A minibinder against a methylated-DNA--protein-cysteine methyltransferase

The binder covers one face of a target helix, the loop leading into it, and a few neighbouring residues. This surface is largely nonpolar where the helix begins and becomes charged farther along. It belongs to the methylated-DNA--protein-cysteine methyltransferase of an unclassified member of Candidatus Bipolaricaulota.

Target sequence: MHWGAVRTSWGIFHTAWDEHGICRLEFPGRRPAARPTSSQLLTRLTRELEAFFQGERREFSLPLSLAGTPFQLAVWEELRKVPYGTVVSYGELASRIGRPRAARAVGGAVGANPVPILIPCHRVVRASGELGGFGPGPEWKRRLLELEGALEKGPGRLLGGRAPSAAPAEA

Starting binder, 84 residues: MTMVEFVAAFMRIDAAGDEAALDALFRQMYRDHARPLPGAKDPPKPKDQHISDTEIRRAFEALGLSDDQLSRFLRRLADFRERQ

Structure prediction before any mutation:
Amino acid sequence: MHWGAVRTSWGIFHTAWDEHGICRLEFPGRRPAARPTSSQLLTRLTRELEAFFQGERREFSLPLSLAGTPFQLAVWEELRKVPYGTVVSYGELASRIGRPRAARAVGGAVGANPVPILIPCHRVVRASGELGGFGPGPEWKRRLLELEGALEKGPGRLLGGRAPSAAPAEA
Amino acid sequence: MTMVEFVAAFMRIDAAGDEAALDALFRQMYRDHARPLPGAKDPPKPKDQHISDTEIRRAFEALGLSDDQLSRFLRRLADFRERQ
């Protein structure tokens, strides 16, 4: 497994990859894990992530290399389908995987996501409209939702929960 | 059996609604492809093992199957593990 720095306008992220794809994505605020190495996958991730932060890209084409329980993989696969600028509740996601009473377990799987942003765990919120947890911290979750137009800037709130009328974040 | 053969068999068995055959298929898939999670005991139970996402996705790509079919496969596999 290889590690590298992803230098973006939002800060320096860190990623790990193997011969199959991206394994991890870590938000700024951690010590560098290793000296950056040159690779096509690292270069591609950096380009796509920066374009995403600039509002120029809404989806990623990067290969992922995930390991997890079947439950985690099922949750992460459904999570990959949540569109840019929209949100789902933990309960809605649980229903999509055929387990409508498993919202708490779904929250555990969402929190175990090894590649935030690429698998958009920030798009999962509480049914109340509260944002819920996010491993990198609530400020990062808010910033991502504001970028996508799913949350109003400033004192804003979610713009419709399940099908927001999204406005792009300002550059 | 290869992962491609397992996924192909899944598509047929699932379409037929044969739950007993599906259980048998998933048991064989775990025997052939599953790896123990860290700290799993010997012999590991299915819930203490995992299947590579990469192998599953490669099989779906090789068969030209959709993301919705992949999601269904993963949901059925998770249900199987819960029953173990």

On the target helix, P70, F71, L73 and A74 form the nonpolar patch, followed by the charged E77, E78, R80 and K81. The preceding loop runs from L64 to T69, and H20, I97 and R99 border the site. The starting binder meets this surface with its third and fourth helices.

Nothing here is measured: all structures and effects on binding are computed predictions. Each mutant is made from, and compared with, the best design so far, called the working design.

1. D53R reverses a charge in the binder's third helix, where the aspartate rests against target L66 and L73. When binding is modelled, the change hurts it. The mutant cannot be placed reliably on the target, so its contacts are unknown. A long, positive side chain may fit poorly beside these leucines, with target R80 and the binder's own R57 nearby. D53 stays.

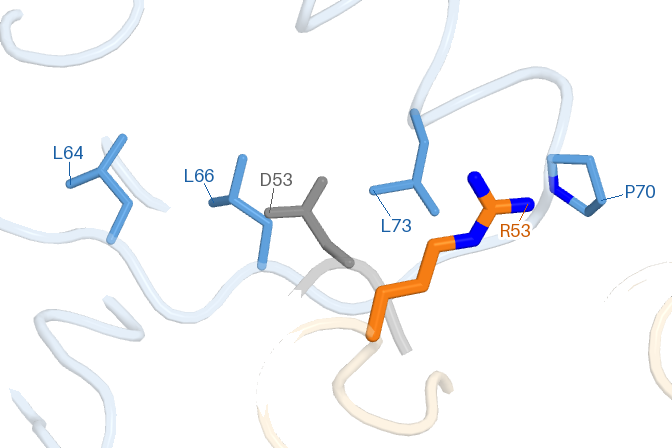
D53R with target L64, L66, P70 and L73; in close-ups the old side chain is gray, the new one orange and the target's residues blue. Each close-up shows one of several predicted models, with close polar atoms joined by dashes; the text follows the consensus of the predictions, so the two can differ.

2. S71A removes a hydroxyl from the binder's fourth helix, one that hydrogen-bonds to target E78 and K81. Once alanine is in the sequence, affinity is expected to be lower. No dependable structure of the complex emerges, but a methyl group cannot make those bonds, and their loss is the likely cost. The serine is kept.

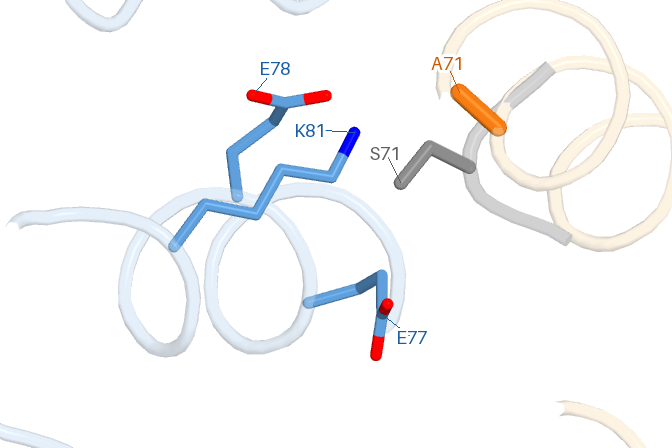
S71A beside target E77, E78 and K81.

3. E82Y replaces a glutamate near the end of the binder's fourth helix that lies along target R99 and forms a salt bridge with it. Carrying tyrosine, the binder is predicted to be weaker than the working design. Its position on the target is uncertain. A flexible acid plausibly suits the arginine better than a bulky neutral ring, and E82 remains.

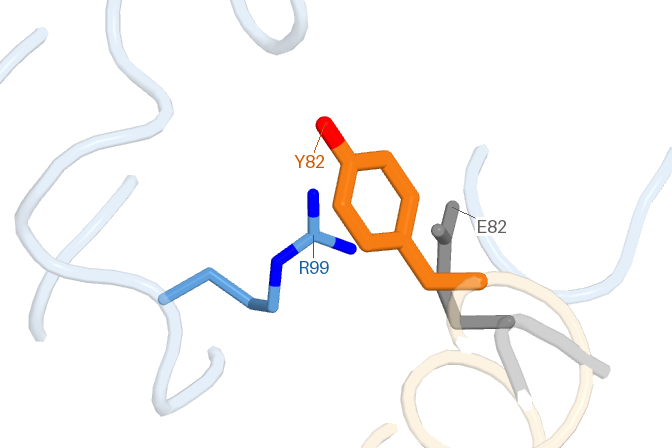
E82Y beside target R99.

4. L77V shortens a leucine in the binder's fourth helix that sits against target P70. The computed result is poorer binding. With no trustworthy model of the bound mutant, the reason can only be inferred: valine may fall short of the proline ring, and its branching next to the backbone is less favorable in a helix. The change is dropped.

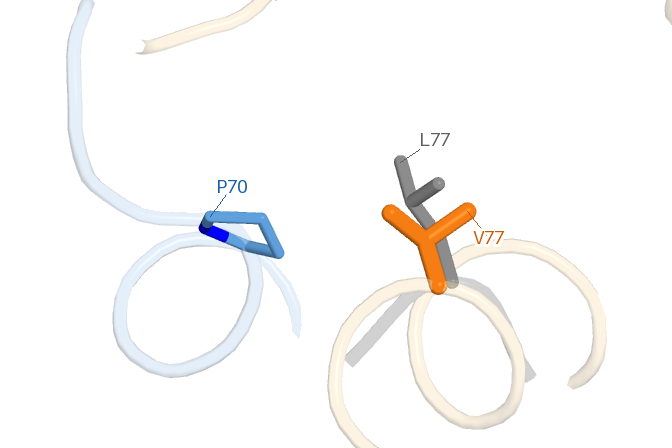
L77V beside target P70.

5. P44G exchanges a rigid residue for a flexible one in a binder loop, at a position with no lasting contact with the target. Predicted binding is on par with the working design. The glycine finds no steady partner either, which suggests that stiffness here matters little to the interface. The starting sequence remains the working design.

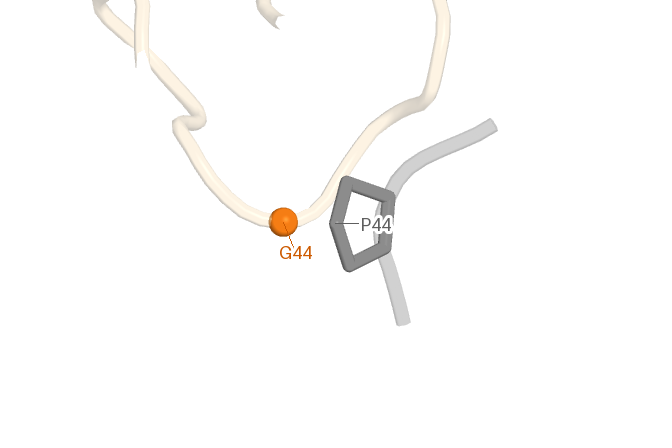
P44G, with the old binder laid onto the new pose and no target residue near enough to draw.

6. H50V alters the binder loop before the third helix, where the histidine only grazes target A67 and G68. Predicted affinity goes up sharply. The valine settles against both residues, and neighbouring binder I51 gains a backbone-to-backbone hydrogen bond with G68. Farther away, binder Y30 comes to rest on target P70, while binder R75 loses its salt bridge with target E78. Alanine and glycine leave the target's main chain exposed, and a compact nonpolar side chain probably lets the two loops lie close enough to pair. H50V enters the working design.

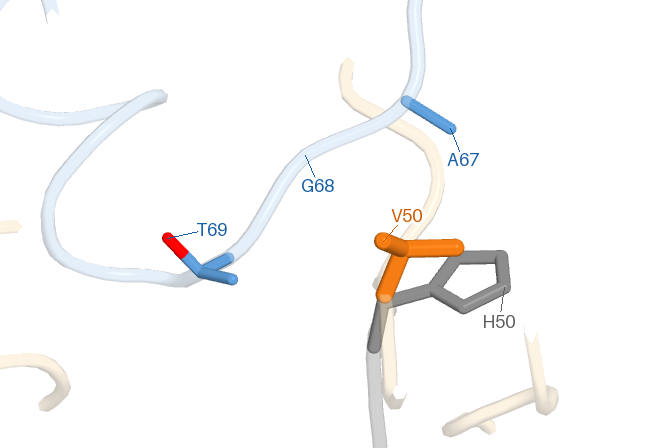
H50V with target A67, G68 and T69.

7. R81A trims a long, charged side chain in the binder's fourth helix that, in the working design, only brushes target P70. Modelling indicates that the change helps binding greatly. Although much smaller, the alanine sits directly against the proline. Its methyl group probably matches the nonpolar ring without the cost of confining a flexible, charged chain, and alanine also favors a helix. R81A is carried forward with H50V.

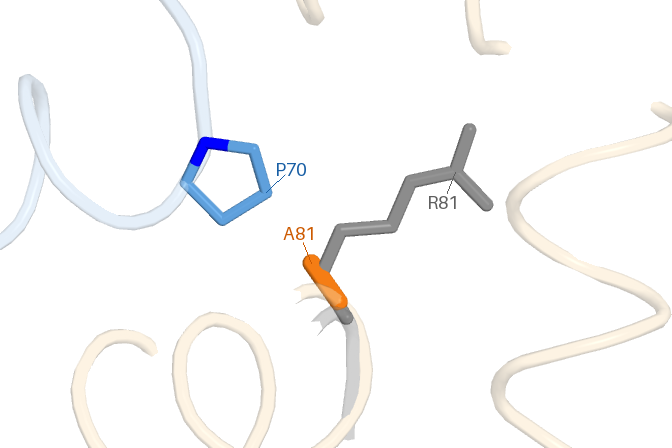
R81A beside target P70.

8. A78Q lengthens a residue of the binder's fourth helix that contacts target P70 and makes a backbone hydrogen bond to target R99. With glutamine in the sequence, affinity is expected to be far lower. The new side chain touches target P70 and F71, but the bond to R99 is gone. A larger residue may shift the helix, and a polar amide is probably a poor partner for these two nonpolar rings. A78 stays.

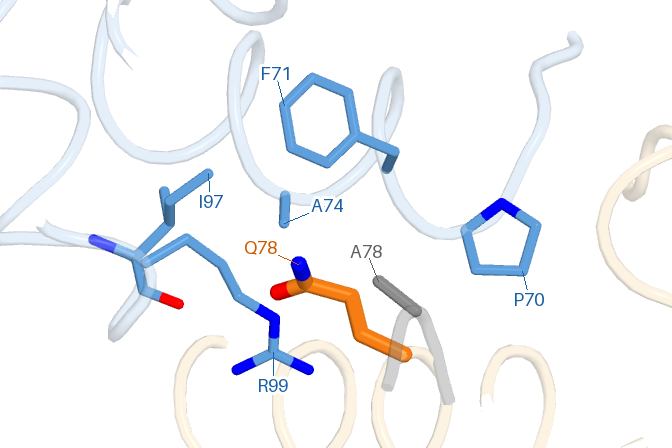
A78Q among target P70, F71, A74, I97 and R99.

9. Y30L replaces the tyrosine in the binder's second helix that leans on target P70. Carrying leucine, the binder is predicted to be stronger than the working design. The leucine itself has no persistent target contact, and the differences appear elsewhere. Binder L37 meets target T69, binder E82 meets target F71, and binder S71 trades target E78 for E77 as a hydrogen-bond partner. Binder D67 no longer lies close to the like charge of target E77, and binder A78 eases away from P70. Removing the ring may let the binder settle more comfortably, though no single contact accounts for the gain. Y30L joins the working design.

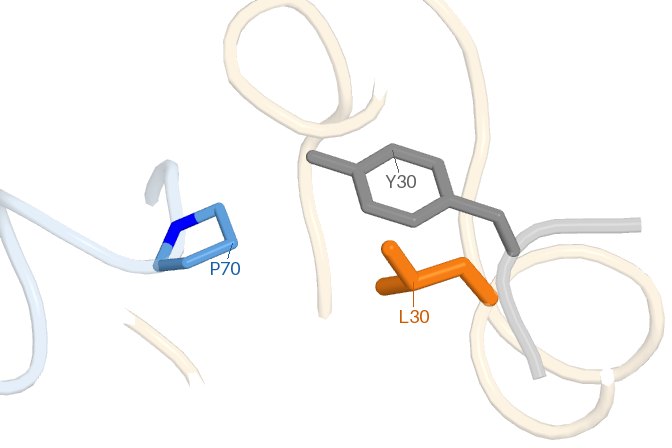
Y30L beside target P70.

10. R57D reverses a charge in the binder's third helix, where the arginine forms a salt bridge with target E77 and lies against target R80 despite their like charges. Predicted affinity goes down steeply, and the mutant has no reliable bound arrangement. Aspartate would give up the bridge and bring a negative charge toward E77, and any attraction to R80 apparently fails to compensate. R57 is retained.

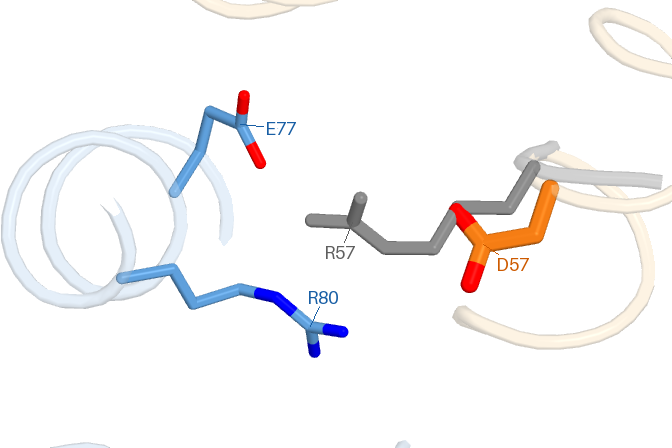
R57D with target E77 and R80, the mutant laid onto the earlier design's pose.

11. R75K swaps one basic residue for another in the binder's fourth helix, where the arginine rests on target I97. In the model, this neither helps nor hurts binding. Lysine makes the same contact, presumably because either residue can offer a hydrocarbon stem to the isoleucine. The working design keeps R75.

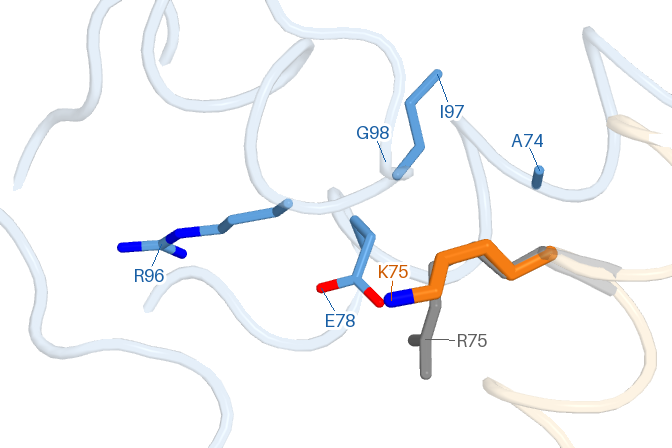
R75K with target A74, E78, R96, I97 and G98.

12. I51L moves a side-chain branch in the binder loop residue whose backbone hydrogen-bonds to that of target G68. Once leucine is in place, affinity is expected to be unchanged. The bond persists, and because it joins main-chain atoms, it is probably indifferent to so conservative an exchange. I51 stays.

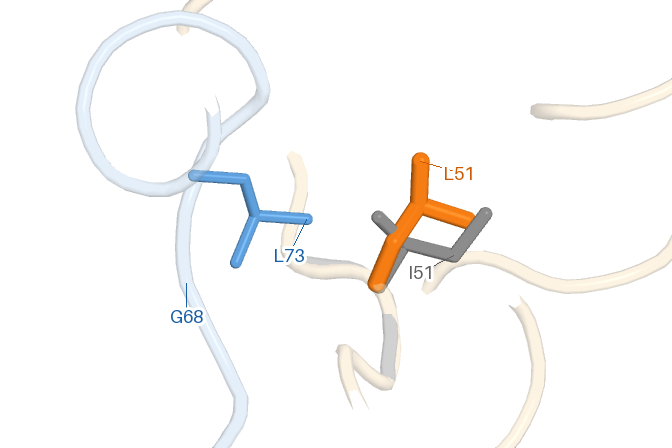
I51L with target G68 and L73.

13. D53Y puts a ring in the binder's third helix, where the aspartate touches target L66 and L73 and now also shares a backbone hydrogen bond with L66. Carrying tyrosine, the binder is predicted to be no different from the working design. The tyrosine preserves those contacts, lies against target E77, and hydrogen-bonds to E77 and R80. However, binder S71 loses its bond to E77, and binder D67 again approaches that like charge, so gains and losses may cancel. A negative charge seems unnecessary at position 53, and the earlier arginine may have suffered more from its charge than its size. D53 is kept.

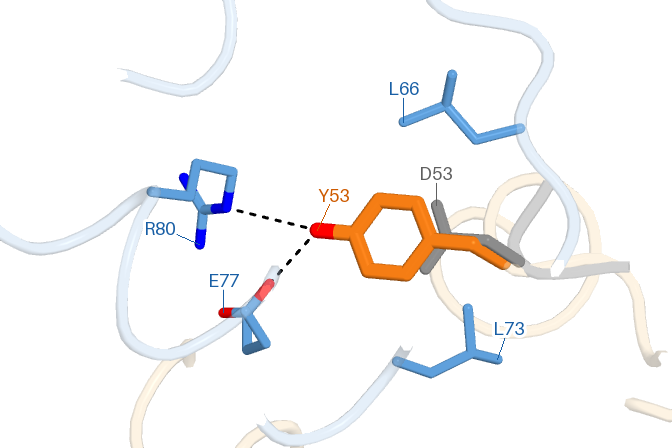
D53Y among target L66, L73, E77 and R80.

14. R58E reverses the charge of a residue in the binder's third helix that lies against target H20 and hydrogen-bonds to it. The computed result is that binding is unaffected. Glutamate only skims the histidine, which suggests that this contact at the rim of the site contributes little. The change is not adopted.

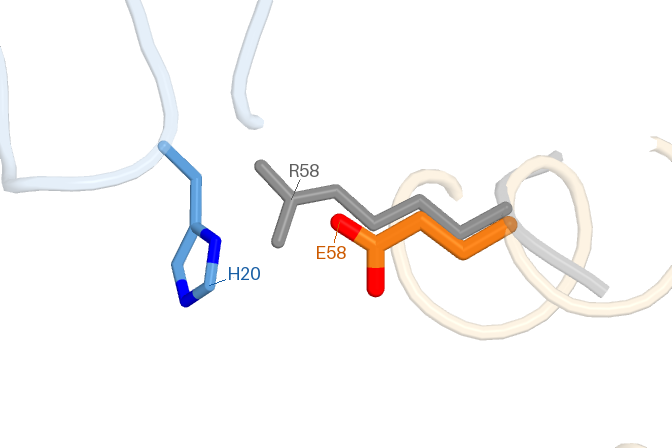
R58E beside target H20.

15. P46A replaces a binder loop proline that has only glancing contact with target P70. In predicted binding, the mutant is level with the working design. Alanine makes an equally faint contact, so the position probably bears little of the interface. P46 remains.

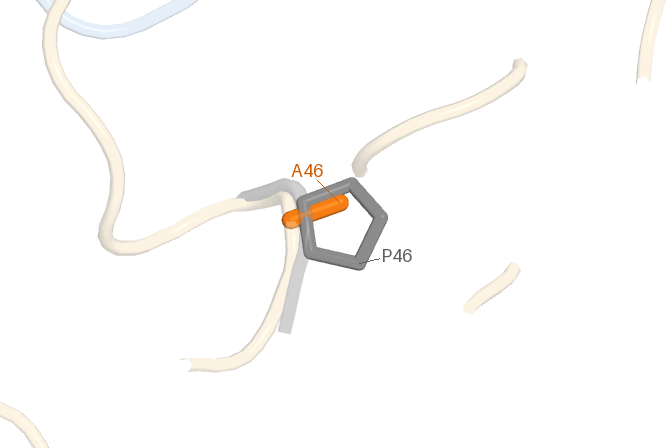
P46A, with no target residue close enough to be drawn.

16. A78W places the largest side chain in the binder's fourth helix, where the alanine now lightly touches target P70, F71 and A74. Predicted affinity goes down. The tryptophan lies against P70 and F71, while binder E82 leaves F71 and gains a salt bridge with target R99. As with glutamine, added bulk may keep the helix from seating closely. The milder penalty could reflect a better match between nonpolar rings, although the two mutants come from different working designs. A78 stays.

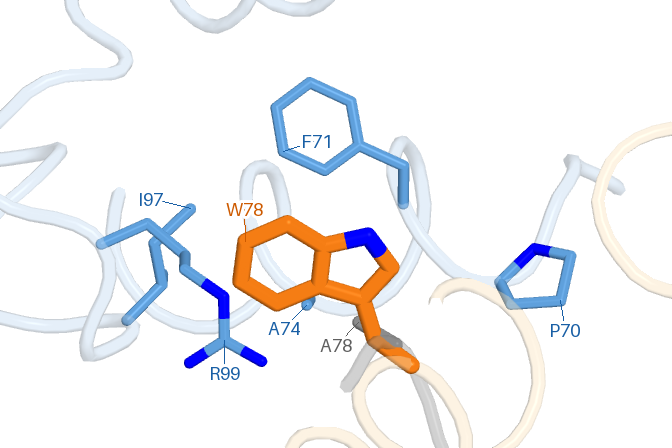
A78W among target P70, F71, A74, I97 and R99.

17. L77H brings a polar ring to the binder's fourth helix in place of the leucine that covers target P70. Modelled binding is neither helped nor hurt. Histidine covers the proline too, which suggests that adequate reach matters more here than a strictly nonpolar side chain. L77 is retained.

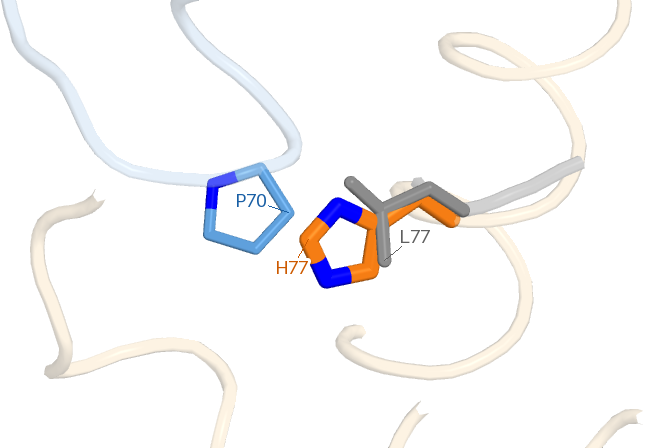
L77H beside target P70.

18. L77F replaces the same binder leucine, in contact with target P70, with a larger nonpolar ring. With phenylalanine in the sequence, affinity is expected to stay about the same. The proline contact again survives. Leucine, histidine and phenylalanine all extend farther than valine and lack its early branch, and either feature could explain why they serve alike. The working design keeps L77.

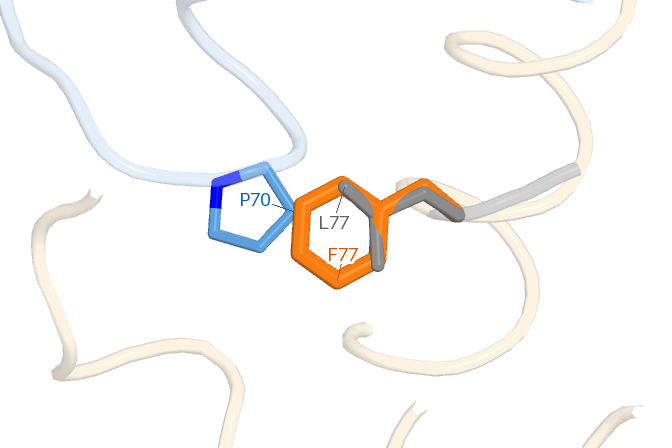
L77F beside target P70.

The best design overall carries Y30L, H50V and R81A. It is predicted to bind far better than the starting binder, and its interface is modelled with confidence.

Final sequence: MTMVEFVAAFMRIDAAGDEAALDALFRQMLRDHARPLPGAKDPPKPKDQVISDTEIRRAFEALGLSDDQLSRFLRRLADFAERQ

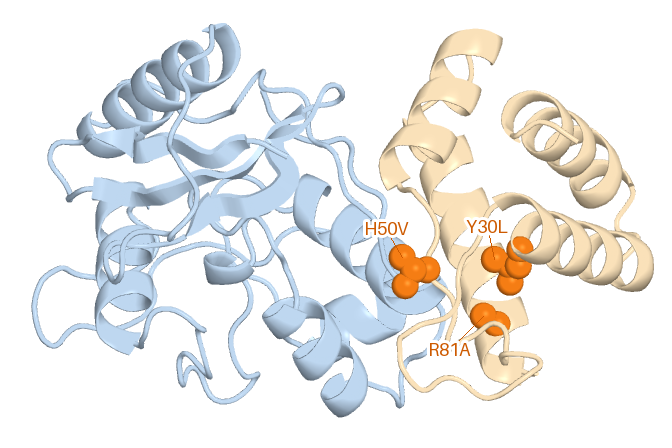
The whole final complex, with the target pale blue, the binder pale orange and the side chains changed by Y30L, H50V and R81A as orange spheres.

The predictions favor a binder that approaches the start of the target helix with compact nonpolar side chains. Valine at binder position 50 fits target A67 and G68, alanine at 81 fits target P70, and alanine at 78 is preferred to glutamine or tryptophan. Leucine is favored over tyrosine at 30, apparently through an indirect effect. Position 77 accepts leucine, histidine or phenylalanine against P70. Backbone hydrogen bonds from binder positions 51 and 53 hold the target loop.

Along the charged part of the site, the predictions favor arginine at binder position 57 opposite target E77, serine at 71 within reach of target E77 and K81, and glutamate over tyrosine at 82 beside target R99. Binder T54 on the target loop, L74 on the target helix and D79 paired with R99 also form part of the modelled interface, though none is varied here. Binder positions 44, 46, 51, 58 and 75 tolerate the changes tried. The choices to avoid are an acid at 57, arginine at 53 or 81, loss of the hydroxyl at 71, valine at 77 and added bulk at 78.